# Nanobody edits against a BlaI/MecI/CopY family regulator

The target was a bacterial BlaI/MecI/CopY family transcriptional regulator: MNTKSSTHPELTETELEVMKTLWSQGESSAREAHERLAHRLGWAYTTSRTTLDRMVDKGLVERRSSHGLYLYDAAVSRPVGLAGLVQRLAGRVLEVEASRVVSLFTEGLELSAEEVAELEALIEESEP

The starting nanobody, numbered sequentially along its chain, was: EVQLVESGGGLVQAGGSLRLSCVASGITYPSLLMAWYRQPPGNERDWVATILGGATDYADSVKGRFTVSRDNAKNTLYLQMNSLEPEDTATYYCWDVFYEIWGQGTLVTVSS

Here is the predicted structure of the unmutated complex.
């Protein structure tokens, strides 16, 4: 993360789709992730693998070797991955209170109560 | 290349209704997060409504009168505007939050 204006990652839309795949199905081979990503995004296998590896370089995804295959997992939780988007929307795009944006994300992405609490805590930590 | 084209604007009398459309092209899947803004003549662009998945939120000034919805099969975002007032006169824009792109705008004029 090269920007110091936020303590949280700011996912692009395609990065969010990759993270949603890993959050939903857990640690996955590139093939397993690709099957969901191909269906949702229309990607070729090489695009899926290259994007996963790029997201490893960005610290969004962790990669480990197992029996000659790479396995990928989300390196950030849903609350951590969403916090930057919430702050960007609240402060820079919608110019509304962060709590209003959290409510939108809670309903729109079906966050659990535990995830909402963590997200709210992360946003309060970012405010002095 | 992602493009947004608004339509449906026009002249309407106070108390009337109008439905705006925003067609998105150049995407391979429906955008998750989109918004409507408006720019009254001589003023700054104001937020109107946001849709994220199936959840919606509205500016207080339009809540209860405006409804945002979408048809994912057509990649189209809608804004249903009811009980229109002269202060709703503005150019209305749709905004794709992730791509950070605006449409060209569609003018709504509400006469008293």
């Amino acid at each position: 993360m090269n920007t110091k204006s936020s303590t949280h990652p700011e996912l692009t839309e395609t990065e969010l789709e990759v993270m949603k795949t890993l959050w939903s199905q857990g640690e996955s081979s590139a093939r397993e992730a690709h099957e969901r990503l191909a269906h949702r995004l229309g990607w070729a296998y090489t695009t899926s693998r290259t994007t996963l590896d790029r997201m490893v370089d960005k610290g969004l995804v962790e990669r480990r070797s197992s029996h000659g295959l790479y396995l990928y997992d989300a390196a950030v939780s849903r609350p951590v991955g969403l916090a930057g988007l919430v702050q960007r929307l609240a402060g820079r795009v919608l110019e509304v209170e962060a709590s209003r944006v959290v409510s939108l994300f809670t309903e729109g992405l079906e966050l659990s109560a535990e995830e909402v609490a963590e997200l709210e805590a992360l946003i309060e930590e970012s405010e002095p | 290349e992602v493009q947004l084209v608004e339509s449906g604007g026009g002249l309407v009398q106070a108390g009337g209704s109008l439905r705006l459309s925003c067609v998105a092209s150049g995407i391979t899947y429906p955008s998750l997060l989109m918004a409507w803004y408006r720019q009254p003549p001589g003023n700054e662009r104001d937020w109107v409504a946001t849709i994220l998945g199936g959840a919606t939120d509205y500016a207080d000034s339009v809540k209860g009168r405006f409804t945002v919805s979408r048809d994912n099969a057509k990649n189209t975002l809608y804004l249903q505007m009811n009980s229109l007032e002269p202060e709703d006169t503005a150019t209305y824009y749709c905004w794709d939050v992730f791509y950070e792109i605006w449409g060209q705008g569609t003018l709504v004029t509400v006469s008293s």

All structures were computer models, and all binding effects were predicted from them rather than measured.

## Contacts across the CDR loops

Compared with the starting design, the first template, P30A/F98K was predicted to bind worse. In CDR1, Pro30 had only grazed target Glu13, whereas CDR3's Phe98 had nestled against target Thr12, Glu13, Leu16 and Leu85. This candidate could not be placed reliably, but lysine plausibly suited those leucines poorly.

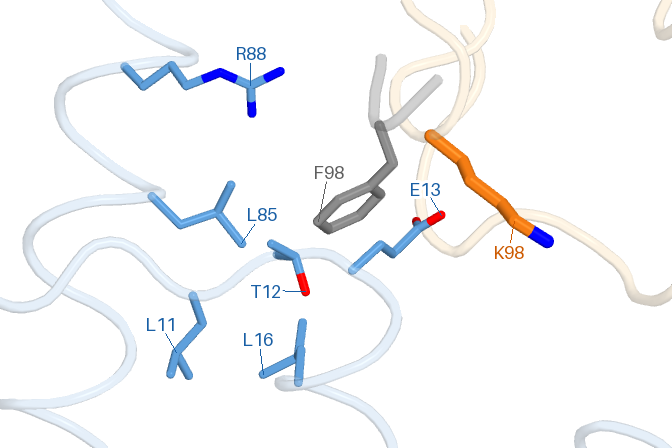
F98K near target Thr12, Glu13, Leu16 and Leu85, with the old side chain gray, the new one orange and target residues blue. Dashes in these pictures mark polar contacts in a single prediction; the text follows the consensus of the predictions, so the two can differ.

Applied to the template, A55Y/E100Y was predicted to disfavor binding. CDR2's Ala55 had rested against target Glu107, and CDR3's Glu100 had formed a salt bridge with target Arg88. Added bulk or lost charge could have mattered, though no dependable pose emerged.

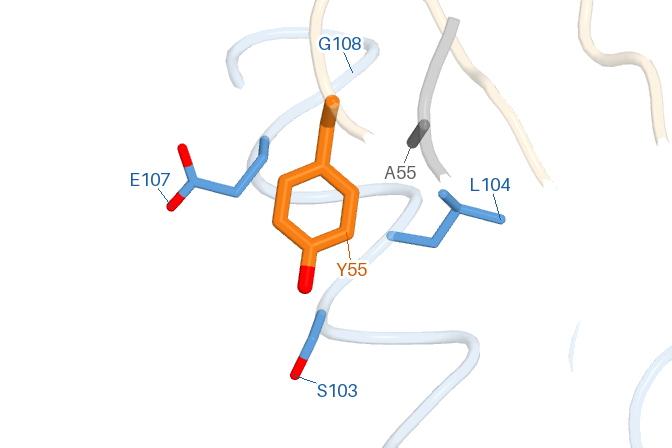
A55Y beside target Leu104, Glu107 and Gly108.

With L33K/D57E applied, predicted binding was greatly reduced. CDR1's Leu33 had touched target Leu89, while CDR2's Asp57 had lain against target Arg100 in a salt bridge. The pose was uncertain, but since glutamate kept the negative charge, lysine on a hydrophobic surface seemed the likelier problem.

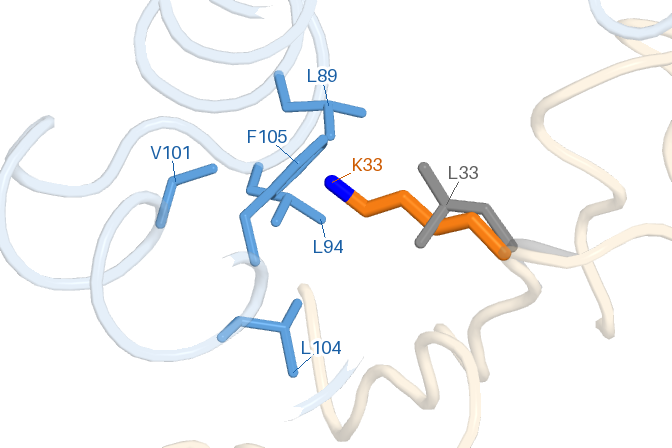
L33K, overlaid on the template's pose, near target Leu89, Leu104 and Phe105.

With L32Y/L33R, the binder was expected to hold the target far less firmly. The backbone of CDR1's Leu32 had hydrogen-bonded to target Glu13. The new contacts were unresolved, although a positive charge had again replaced the leucine facing target Leu89.

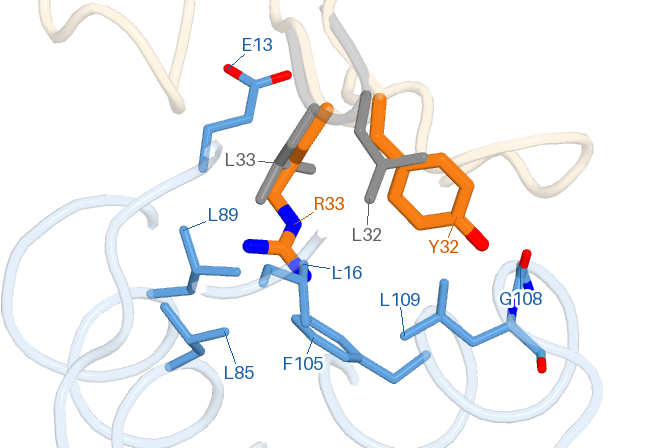
L32Y/L33R, overlaid on the template's pose, near target Glu13, Leu16, Leu89 and Phe105.

A55I/Y99F gave a predicted binder looser than the template. It enlarged Ala55 beside target Glu107 and removed the hydroxyl from CDR3's Tyr99, which had only brushed target Glu13. Without a trustworthy pose, the cause remained open.

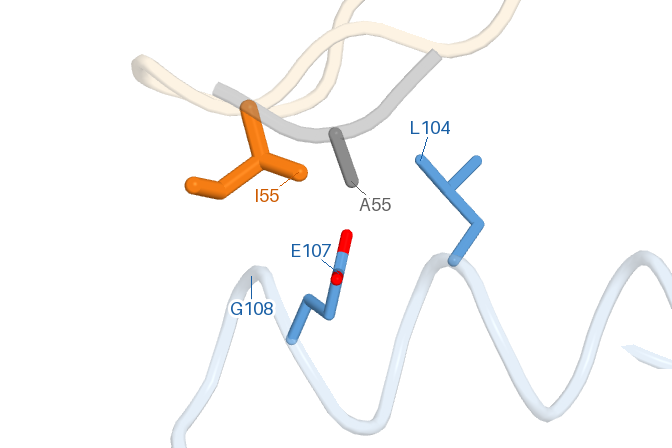
A55I beside target Leu104, Glu107 and Gly108.

## The target's leucines and Glu13

Against the template, T50I/D96G was predicted to bind far better. In CDR2, Thr50 had touched target Leu104, and Ile50 reached target Leu94 as well. In CDR3, glycine made no lasting contact but removed Asp96's negative charge from near target Glu13, which gained a hydrogen bond from binder Ser31. Fuller hydrophobic packing and less repulsion probably outweighed binder Asp57's lost packing against target Arg100. This candidate became the template.

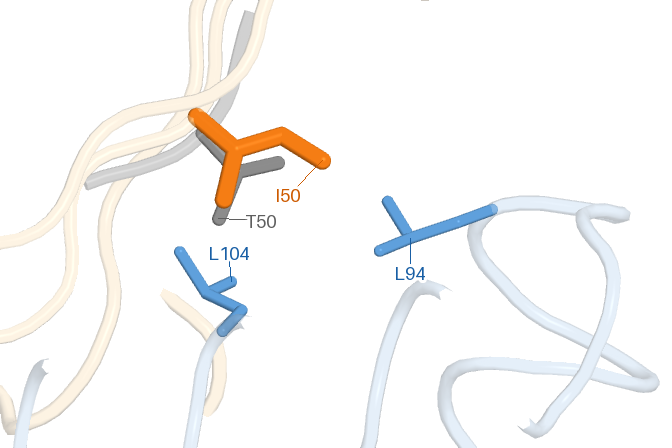
T50I beside target Leu94 and Leu104.

Applied to the new template, L33T/Y58R disfavored predicted binding. CDR2's Arg58 kept Tyr58's backbone hydrogen bond to target Arg100, though it brought a like charge. The smaller, polar Thr33 lost touch with target Leu89, and binder Trp47, Val97 and Phe98 each lost a contact, suggesting looser packing more widely.

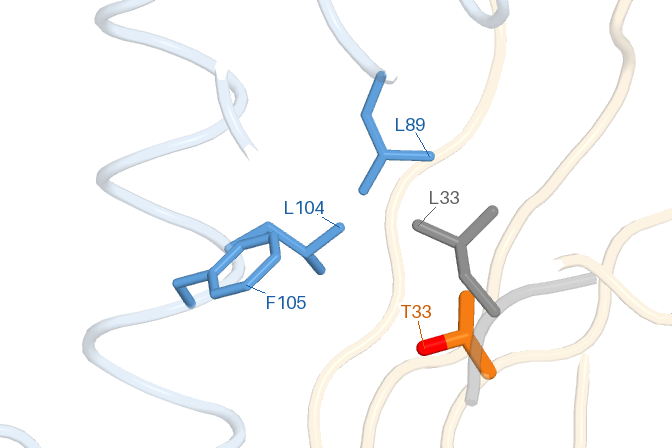
L33T near target Leu89, Leu104 and Phe105.

With L32V/E100P applied, predicted binding was maintained, and the template stayed. Val32 kept the backbone hydrogen bond to target Glu13, which also gained one from binder Tyr99. Pro100 gave up the salt bridge to target Arg88, so that bridge appeared dispensable or compensated for.

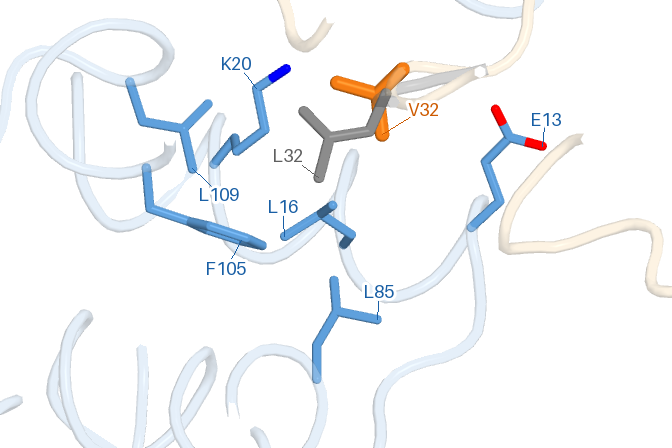
L32V near target Glu13, Leu16 and Leu109.

With Y29F/Y99W, the binder was expected to hold the target more firmly. CDR1's Tyr29 had leaned on target Leu41; Phe29 touched both that residue and target Glu13, perhaps settling better without a hydroxyl. Trp99, like the tyrosine, only skimmed target Glu13, while binder Ile50 additionally reached target Leu89. Both edits entered the template.

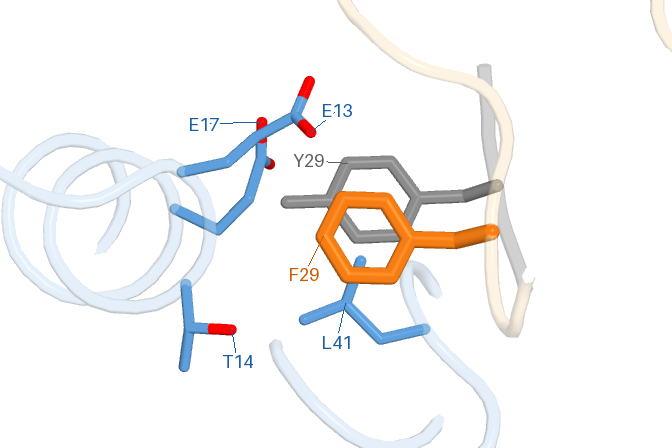
Y29F near target Glu13, Glu17 and Leu41.

## The patch around target Leu16, Leu41 and Leu85

F29H/F98R gave a predicted binder far looser than the template. His29 kept target Leu41 but lost Glu13. Arg98 touched target Glu13 and made a backbone hydrogen bond to it, yet abandoned Phe98's contacts with target Thr12, Leu16 and Leu85. Binder Ile50 and Val97 also left target Leu89. A polar contact apparently could not replace so much hydrophobic packing.

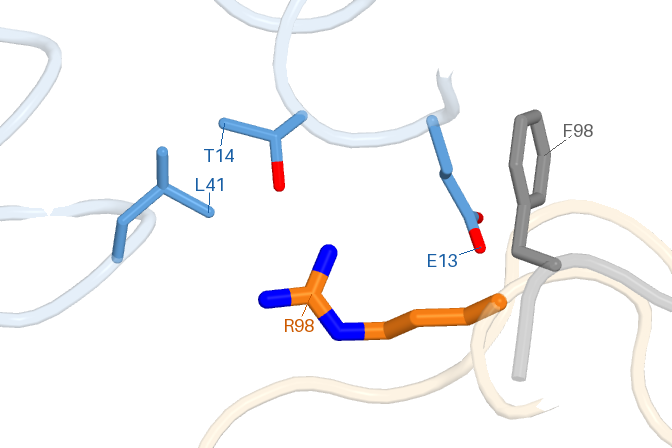
F98R near target Glu13, Thr14 and Leu41, with the earlier binder overlaid on the new pose.

Relative to the template, F29H/W95L was predicted to bind worse. His29 retained target Glu13 and Leu41, and CDR3's Leu95, like Trp95, made only glancing contact, so neither site clearly explained the result. Elsewhere, binder Tyr37 moved its hydrogen bond from the backbone of target Val93 to that of Leu94, displacing binder Trp47's bond, and binder Leu33 left target Leu89. The framework may have slipped.

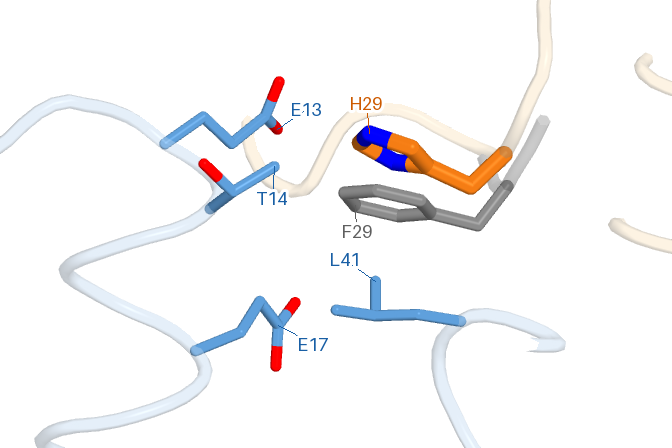
F29H near target Glu13, Glu17 and Leu41.

Applied to the template, I50Y/F98N strongly disfavored predicted binding. Ile50 had sat among target Leu89, Leu94 and Leu104, where tyrosine may have been too large. Asparagine removed the ring that had covered target Leu16 and Leu85. No convincing pose was available to check either idea.

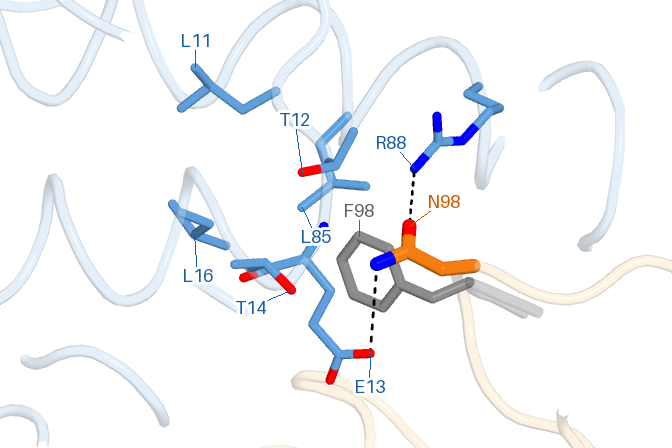
F98N near target Thr12, Glu13, Leu16 and Leu85.

With L52V/F98N applied, predicted binding was sharply reduced. CDR2's Val52 kept Leu52's contacts with target Leu104, Phe105 and Leu109 but lost Gly108. Asn98 touched only target Glu13, which lost its hydrogen bonds to binder Ser31 and Leu32. The salt bridge from binder Asp60 to target Arg100 also broke. Every replacement of Phe98 had accompanied a predicted decline, suggesting that its ring was an anchor.

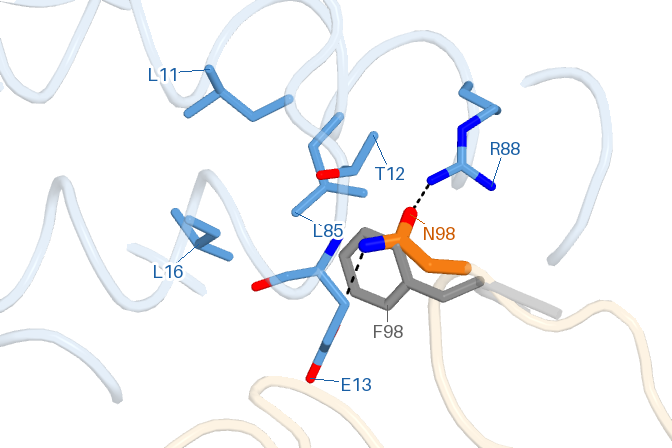
F98N near target Glu13, Leu16, Leu85 and Arg88.

## The target helix from Arg100 to Leu109 and its surroundings

With A55W/D57G, the binder was expected to hold the target much less firmly. Tryptophan put a large ring where alanine had met target Glu107, and glycine removed the acid that had paired with target Arg100. Crowding and lost attraction were both plausible, but the pose remained undetermined.

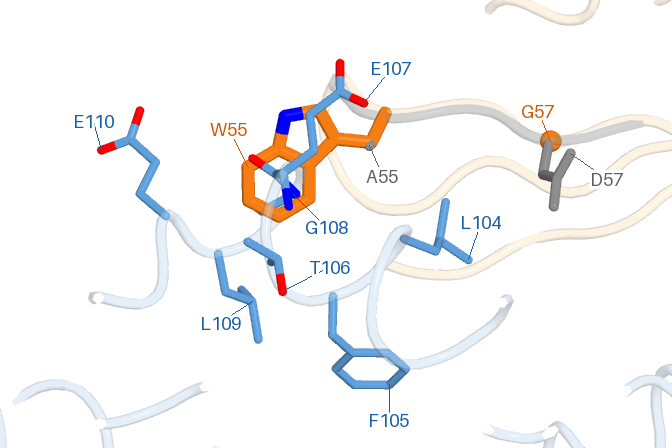
A55W/D57G, overlaid on the template's pose, near target Leu104, Glu107 and Gly108.

L32F/L33I gave a predicted binder tighter than the template. Leu32 had touched target Leu109 and bonded through its backbone to target Glu13. Phe32 lost that bond but spread across target Leu16, Lys20 and Leu109, while binder Trp99 gained a hydrogen bond to target Glu13. Ile33 only grazed target Leu89 and Phe105, where Leu33 had pressed against target Leu85 and Leu89. The ring's wider reach probably outweighed this and binder Leu52's loss of target Leu109. Both edits were carried forward.

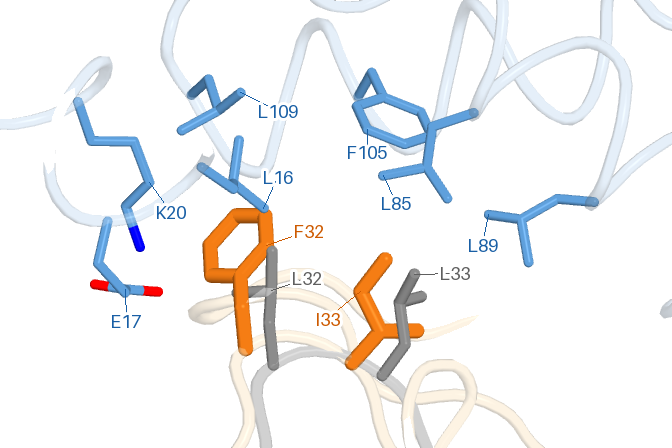
L32F/L33I among target Leu16, Lys20, Leu89, Phe105 and Leu109.

## The edge around target Leu89, Val93 and Leu94

Compared with the template, S31Q/I50T was predicted to bind far worse. CDR1's Gln31 preserved Ser31's hydrogen bond to target Glu13. Thr50 kept target Leu104 but lost Leu94, whose backbone also lost its hydrogen bond to binder Trp47. New contacts with target Arg92 and Val93 apparently did not compensate.

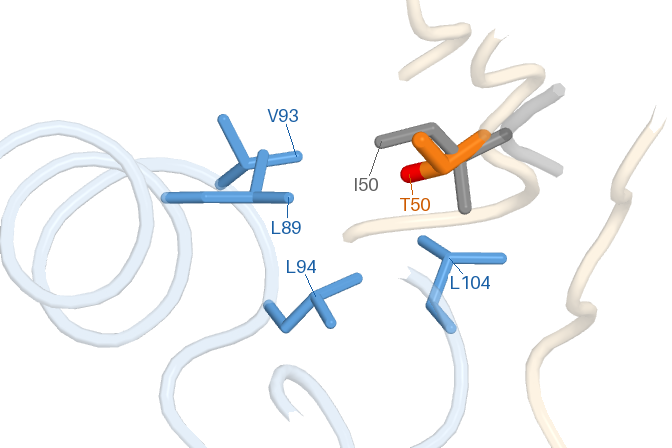
I50T near target Leu89, Leu94 and Leu104.

Applied to the template, I50T/V97F was predicted to disfavor binding. CDR3's Phe97 kept Val97's backbone hydrogen bond to target Arg88 and contact with Leu89, adding packing against target Leu85, Arg88 and Val93. However, target Leu94 again lost both position 50 and the bond from binder Trp47, and binder Leu52 left target Gly108. The repeated pattern implicated threonine, leaving Phe97's own effect unknown.

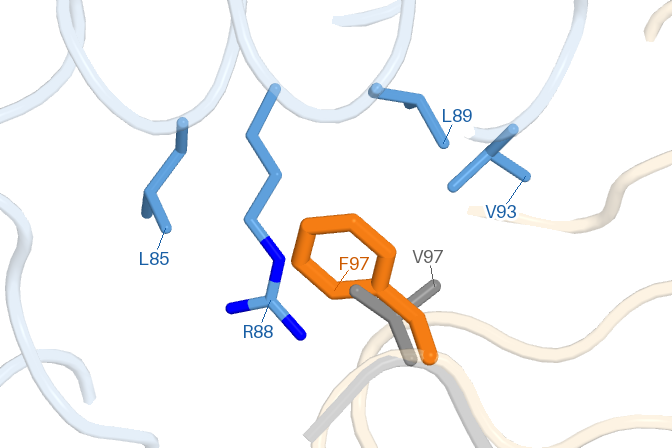
V97F among target Leu85, Arg88, Leu89 and Val93.

## What the target favored

The best design carried Y29F/L32F/L33I/T50I/D96G/Y99W and was predicted, with a confidently modelled interface, to bind far better than the start: EVQLVESGGGLVQAGGSLRLSCVASGITFPSFIMAWYRQPPGNERDWVAIILGGATDYADSVKGRFTVSRDNAKNTLYLQMNSLEPEDTATYYCWGVFWEIWGQGTLVTVSS

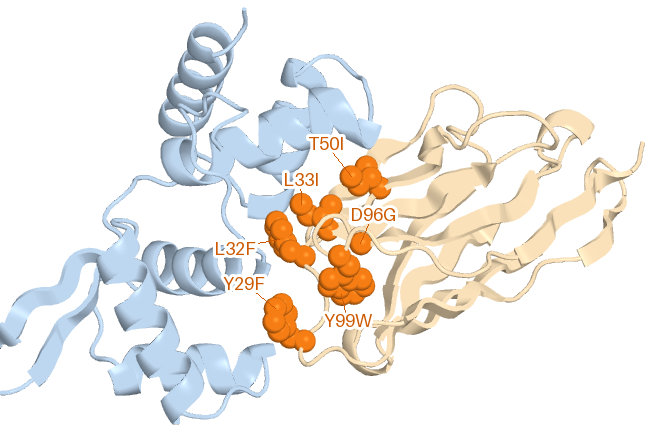
The final complex, with the target pale blue, the binder pale orange and side chains changed from the start as orange spheres.

The predictions favored a hydrophobic center: binder Phe98 against target Leu16 and Leu85, Ile50 against target Leu94 and Leu104, and Leu52 along target Leu104 and Phe105. They also favored phenylalanine at binder positions 29 and 32, with leucine or isoleucine at 33.

Around this center, the preferred design offered target Glu13 hydrogen bonds from Ser31 and Trp99, with no acid at binder position 96. Binder Asp57 and Asp60 paired with target Arg100, while framework Tyr37 and Trp47 bonded to the backbone of target Val93 and Leu94.

The predictions argued against charged or polar side chains at binder positions 33 and 98, histidine at 29, threonine or tyrosine at 50, and added bulk at 55. Because every candidate carried paired edits, these preferences remained inferences, strongest where the same pattern recurred.